# Minibinder substitutions at a strand-and-loop surface of GspB

The binder covers a patch of strands and flanking loops on general secretion pathway protein GspB from the Azotobacter group. The patch combines nonpolar side chains, accessible backbone groups and charged loop residues. The binder is a helical miniprotein of 89 residues.

Target sequence, possibly a single domain of the protein: MLGFHELPDELRRSLPPLSLAGFSYADDAHLRMAVINDRILRQGDQAGPGVVLERIAGDGVVLNYRGYRFRPR

Starting binder: MSKEAKLFAIAIQLLKFLEESLGKEVKKIYEKIKKKRKKGKIESAEEALKFIKNILEELIEEIPDNKEASKIYKSLLKLVKVLLRLLKQ

Here is the predicted structure of the unmutated complex.
């Protein structure tokens, strides 16, 4: 899993804007949520064009863009 | 959209998320708290976030610490505090 700055340059340049205001973890995945770009999203939701909120863990979120898993800034 | 308007929209979504996440047992407690605390129109992001904060604080007091629900409300409370801080920047 990559940090944001570890993404290939082409992918970083093509990423839509992403702003993570925070998240809330729960053992039941259906009760996890994150606030991205002023919207409440659950695991599996799209955070932007081609960007999926893949996982909400206790210590952060994991996004998936075009098959690359990464942490937001 | 202004920072105020964005945070107000997030607060409304957060309240809806909280209401949808309630178990049957907790819902009765929640409705009692909501009724007690609602005193008029909520017209600002700060009012909305403080309303949610107060509800979460009371839910945490009423529910045993060993329940998963208590952990969820503590986690949401941390998020609400972050959002209130963002509003004040």
């Amino acid at each position: 899993m990559l940090g944001f700055h570890e993404l290939p340059d082409e992918l970083r340049r093509s990423l839509p804007p992403l702003s993570l205001a925070g998240f809330s973890y729960a053992d039941d995945a259906h009760l996890r949520m994150a606030v991205i770009n002023d919207r409440i999203l659950r695991q599996g939701d799209q955070a932007g064009p081609g960007v999926v909120l893949e996982r909400i863990a206790g210590d952060g979120v994991v996004l998936n863009y075009r098959g690359y898993r990464f942490r937001p800034r | 959209m202004s920072k105020e308007a964005k945070l107000f929209a997030i607060a409304i979504q957060l309240l809806k998320f909280l209401e949808e996440s309630l178990g049957k047992e907790v819902k009765k407690i929640y409705e009692k708290i909501k009724k007690k605390r609602k005193k008029g129109k909520i017209e600002s992001a700060e009012e909305a976030l403080k309303f949610i904060k107060n509800i979460l604080e009371e839910l945490i007091e009423e529910i045993p610490d060993n329940k998963e629900a208590s952990k969820i409300y503590k986690s949401l409370l941390k998020l609400v505090k972050v959002l209130l801080r963002l509003l004040k920047q």

Structures and outcomes alike come from computed predictions of the interface, with nothing measured in the lab.

On binder helix 1, I10, L14 and F17 cover target L31, M33, V35 and I40. Binder Q13 hydrogen-bonds to the target backbone, while K6 and E20 form salt bridges with target D38 and R42. On helix 4, binder E68, I72, S75, L76 and L79 follow the target from D27 back to G22.

Each trial is built on and compared with the reference, the best design so far, which is initially the starting binder. Substitutions always refer to the binder.

## 1. L86I

L86I ranks lower than the reference and is dropped. The leucine, on helix 4, only grazes target A21, and isoleucine has no lasting contact. So small a difference does not clearly explain the result.

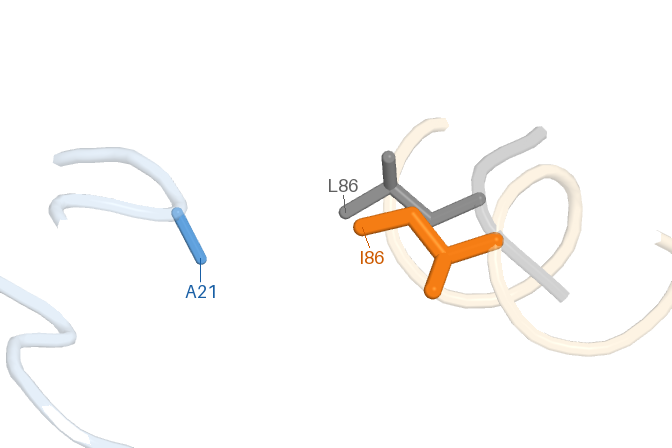
L86I beside target A21, with the old side chain in gray, the new one in orange and the target in blue. Each close-up shows one of several predicted models, with close polar atoms joined by dashes; only those that persist from model to model count as bonds in the text.

## 2. I33L

I33L ranks higher and becomes the reference. Neither side chain at this helix 2 position keeps contact with the target. Leucine generally suits helices better than isoleucine, so the benefit may lie within the binder's fold.

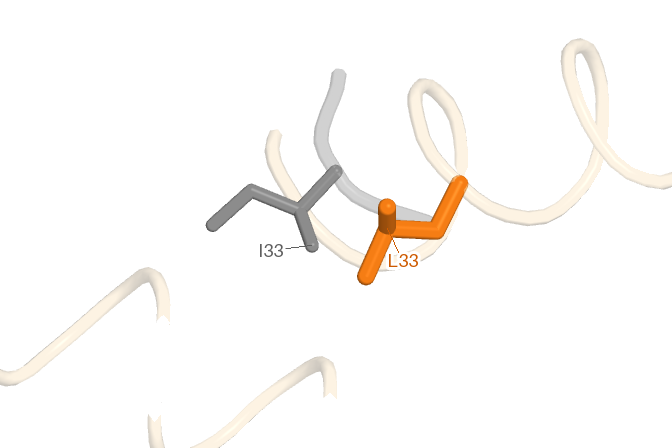
I33L, with no target residue near enough to draw.

## 3. K6R/K27R

With K6R/K27R the design ranks higher, and both substitutions carry forward. In the current reference, binder K6 rests against target D38 without the salt bridge seen at the start. Arginine makes that bridge, and its guanidinium group is well suited to pairing with a carboxylate. Position 27, on helix 2, stays off the target. The bridge is a plausible cause, but neither substitution is tested alone.

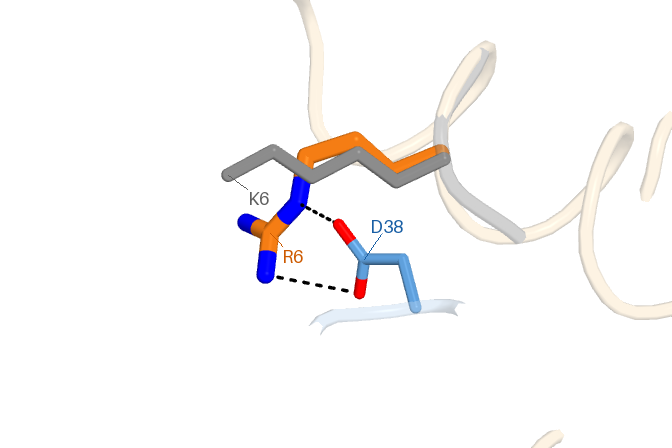
K6R beside target D38.

## 4. L79N

L79N ranks lower, so leucine stays. On helix 4, it lies against target G22, M33 and V35. Asparagine keeps G22 and M33 and hydrogen-bonds to the backbone of target F23, but loses V35. Binder S75 also loses its bond to the backbone of target Y25. The new polar contact apparently does not repay these losses.

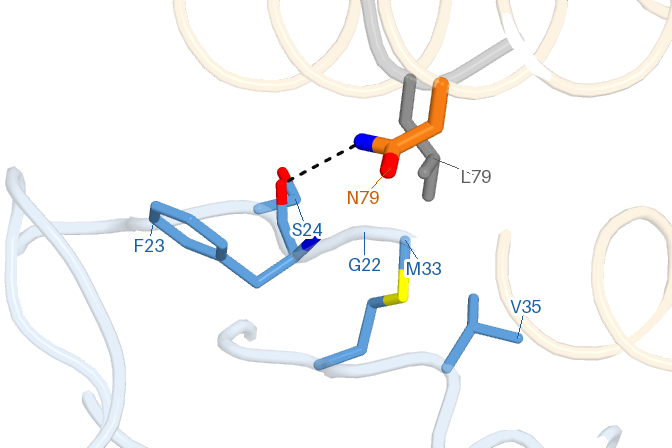
L79N among target G22, F23, S24, M33 and V35.

## 5. K32R/S75A

The pair K32R/S75A ranks far lower and is discarded. Binder position 32, on helix 2, has no stable target contact either way. Binder S75 hydrogen-bonds to target S24 and the backbone of Y25, whereas alanine, lacking a hydroxyl, bonds only through its own backbone to S24. The binder shifts, and its F17 leaves target L31 and I40. The missing hydroxyl is the likelier cause, though this trial cannot separate the substitutions.

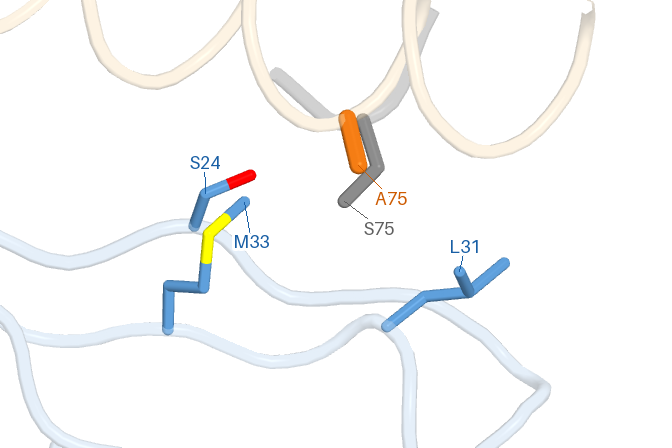
S75A near target S24, L31 and M33, with the old binder overlaid on the new pose.

## 6. L14R

L14R ranks far lower, leaving the reference unchanged. Binder L14 sits against target I40, and with arginine the prediction finds no reliable placement for the binder. A long, charged side chain probably fits poorly at this nonpolar contact.

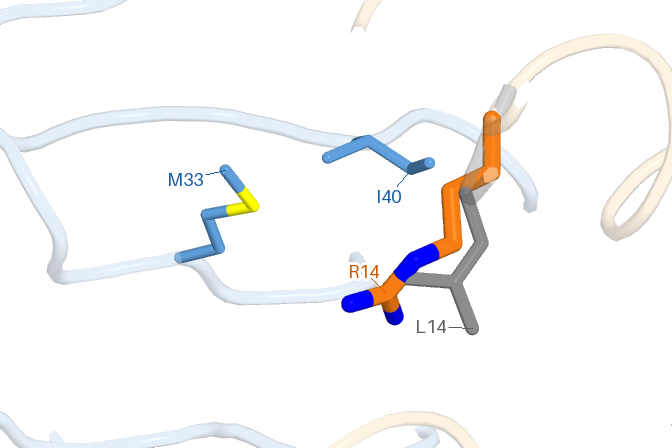
L14R with target M33 and I40.

## 7. L14M

L14M also ranks far lower and is not kept. Methionine still meets target I40, but the binder moves. Its F17 loses target L31 and I40, while helix 4 picks up contacts with target H30 and L31. This suggests that position 14 depends on leucine's shape as well as its nonpolar character.

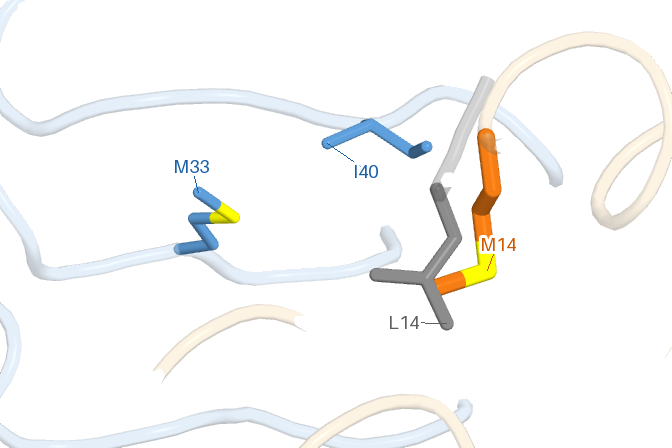
L14M with target M33 and I40.

## 8. S75G

S75G places the design far lower, and serine is retained. Glycine only brushes target S24, and the hydrogen bonds to S24 and the Y25 backbone disappear. Glycine may also loosen helix 4, but the loss it shares with alanine in trial 5 is the hydroxyl, which points to those bonds as important.

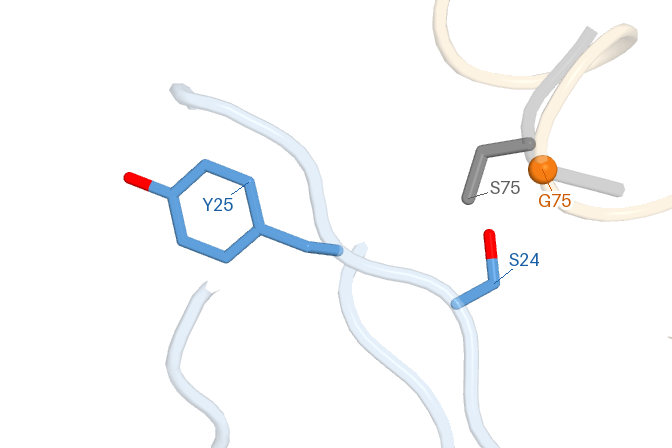
S75G beside target S24 and Y25.

## 9. Q13E/E68K

Q13E/E68K ranks far lower, and neither substitution is kept. Binder Q13 hydrogen-bonds to the backbone of target D38 and I40. Glutamate stays against I40 but loses those bonds, consistent with its lack of an amide donor. Lysine at binder position 68 removes a like-charge pairing with target D27, yet hardly reaches that residue. Either substitution could contribute to the drop.

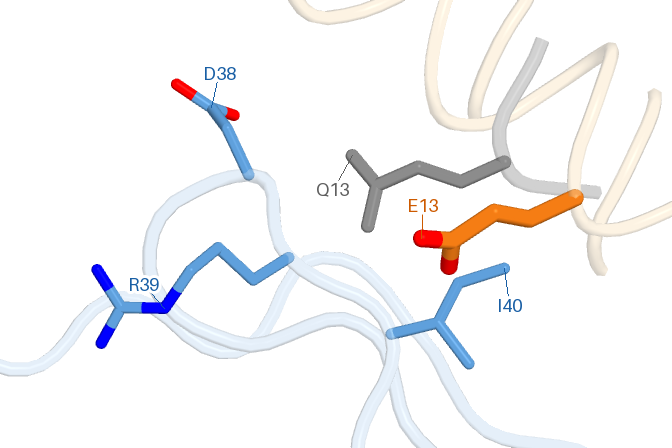
Q13E alongside target D38, R39 and I40.

## 10. L7I/E68K

The L7I/E68K design ranks far lower and is set aside. Position 7, on helix 1, has no persistent target contact before or after. Lysine again gives up the close fit of binder E68 against target D27 without forming a salt bridge. Being common to this trial and the previous one makes E68K suspect, although an effect of L7I on the fold cannot be excluded.

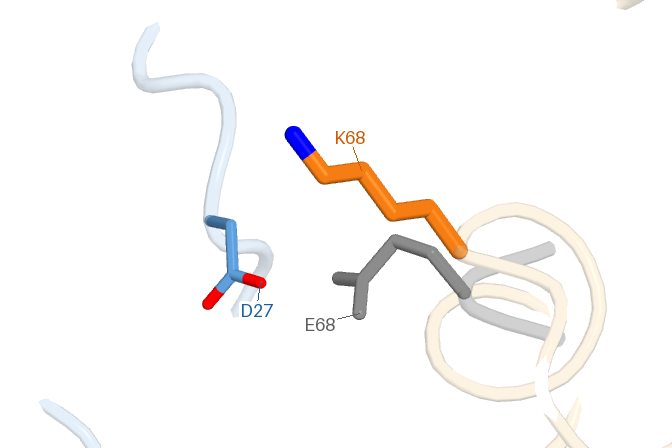
E68K beside target D27.

## 11. L14G

L14G ranks far lower, so the reference stands. Glycine removes the side chain that meets target I40, and the binder's placement becomes uncertain. With arginine and methionine also faring poorly, a specific fit for leucine is the simplest reading.

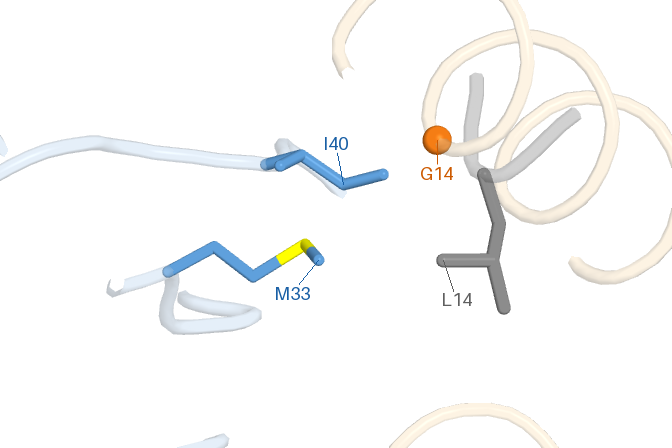
L14G with target M33 and I40.

## 12. I72T

I72T ranks higher and joins the reference. On helix 4, the outgoing isoleucine contacts target A26, while threonine reaches both A26 and L31. The backbone of binder L76 gains a hydrogen bond to target S24, and binder F17 loses target I40. The smaller, more polar side chain may let helix 4 settle better against this edge of the site.

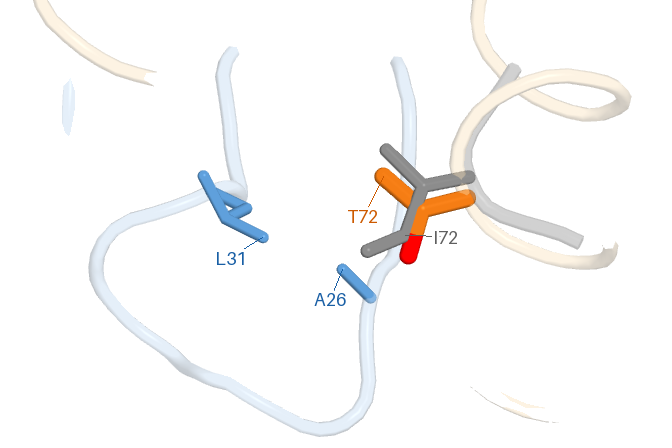
I72T near target A26 and L31.

## 13. L86I

On the updated reference, L86I ranks about the same and is not adopted. The faint contact with target A21 disappears, and binder L76 gains contact with target M33. The contrast with trial 1 suggests that the cost of this substitution depends on the rest of the binder.

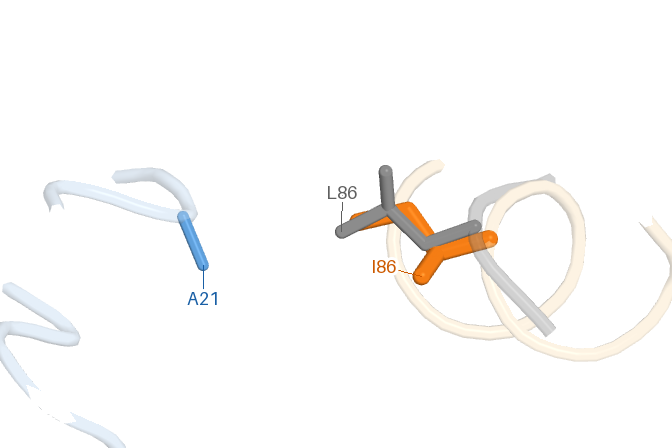
L86I beside target A21.

## 14. I10L/L79N

Together, I10L/L79N rank far lower and are dropped. Binder position 10 keeps target V35 but trades D38 for R39 and I40. Binder N79 bonds to the backbone of target F23 while giving up leucine's contacts with G22, M33 and V35. Hydrogen bonds from binder S21 to target R42 and from binder L76 to target S24 also vanish. L79N is unfavorable alone in trial 4, so the role of I10L remains unclear.

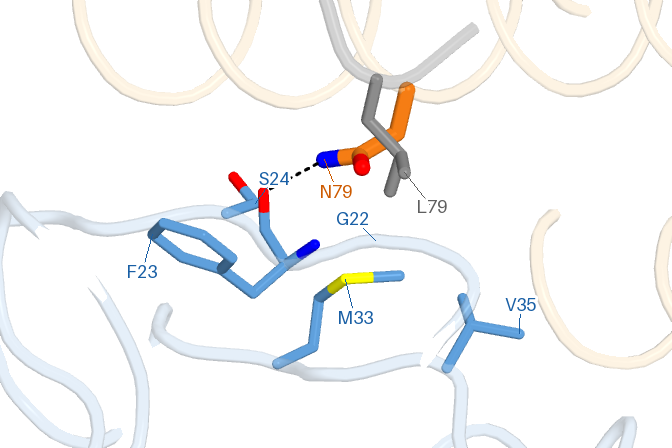
L79N among target G22, F23, S24, M33 and V35.

## 15. I55T

I55T ranks far lower, and isoleucine stays. This helix 3 position holds no target contact in either form, though binder S21 loses its hydrogen bond to target R42. A smaller, polar residue may disturb the binder's internal packing, but the interface contacts cannot establish that.

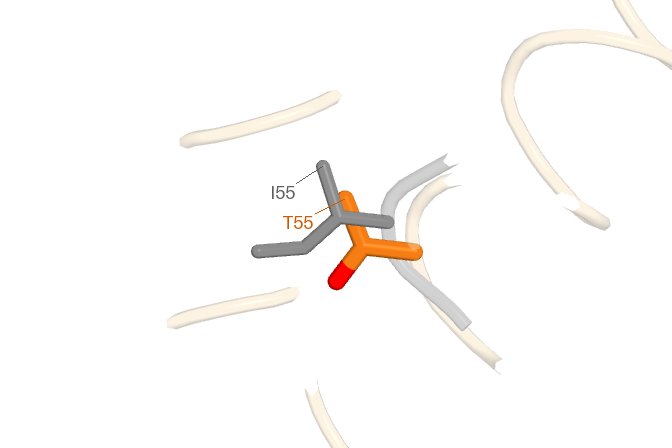
I55T, with no target residue near enough to draw.

## 16. L79N

L79N alone ranks far lower than the current reference and is discarded. Asparagine bonds to the backbone of target F23 and touches M33, but loses G22 and V35. Binder S75 and L76 lose hydrogen bonds to target Y25 and S24, respectively. Leucine's nonpolar bulk seems to help seat this part of helix 4, and its loss could account for trial 14 without I10L.

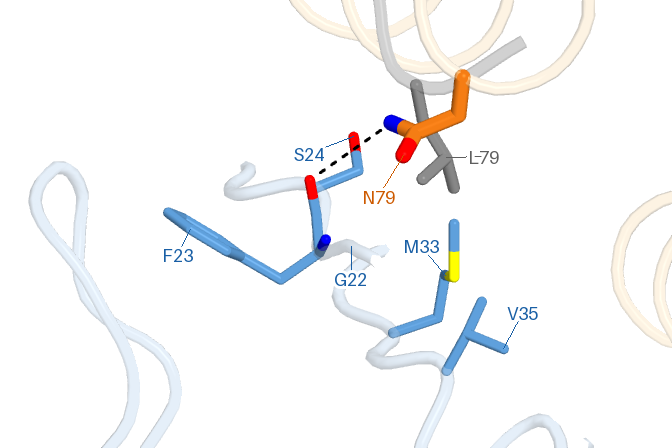
L79N with target G22, F23, S24, M33 and V35.

## 17. E4N/L86I

E4N/L86I ranks roughly level with the reference, which is retained. Position 4, on helix 1, stays clear of the target, and both leucine and isoleucine at position 86 only skim target A21. The outcome fits their peripheral locations.

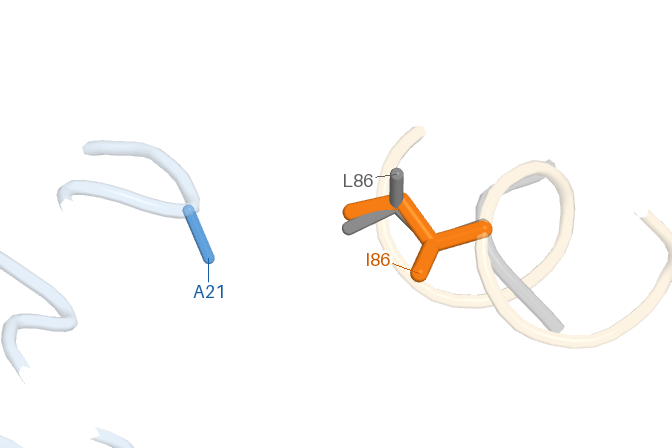
L86I next to target A21.

## The final design and what the predictions favor

The best design comes from trial 12 and carries K6R/K27R/I33L/I72T. It ranks far higher than the starting binder, and its interface is predicted with confidence.

Final binder: MSKEARLFAIAIQLLKFLEESLGKEVRKIYEKLKKKRKKGKIESAEEALKFIKNILEELIEEIPDNKEASKTYKSLLKLVKVLLRLLKQ

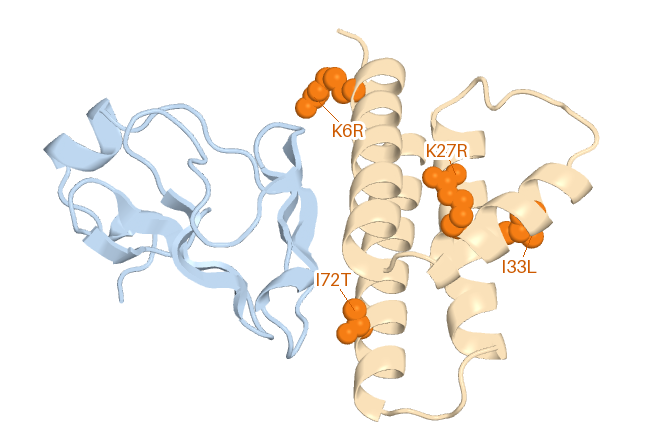
The whole final complex, with the target in pale blue, the binder in pale orange and side chains that differ from the start as orange spheres.

The predictions favor a nonpolar center, with binder L14 against target I40 and binder L79 over target G22, M33 and V35. Binder I10 and F17 extend this cover, although I10 is never changed alone and F17 is never changed. Beside the center, they favor small hydroxyl-bearing residues: S75 to hydrogen-bond with target S24 and Y25, and T72 to fit against target A26 and L31.

At the rim, the favored design pairs binder R6 with target D38, bonds Q13 to the backbone of target D38 and I40, and keeps E68 near target D27. Evidence for these choices comes only from paired substitutions. Binder E20 and S21 engage target R42 but are untested. Away from the interface, the predictions prefer binder L33 and I55, possibly as support for the fold.

They argue against arginine, methionine or glycine at binder position 14, asparagine at 79, threonine at 55 and removal of the hydroxyl at 75. They also give no support to trading an existing close fit for a new hydrogen bond or a seemingly complementary charge.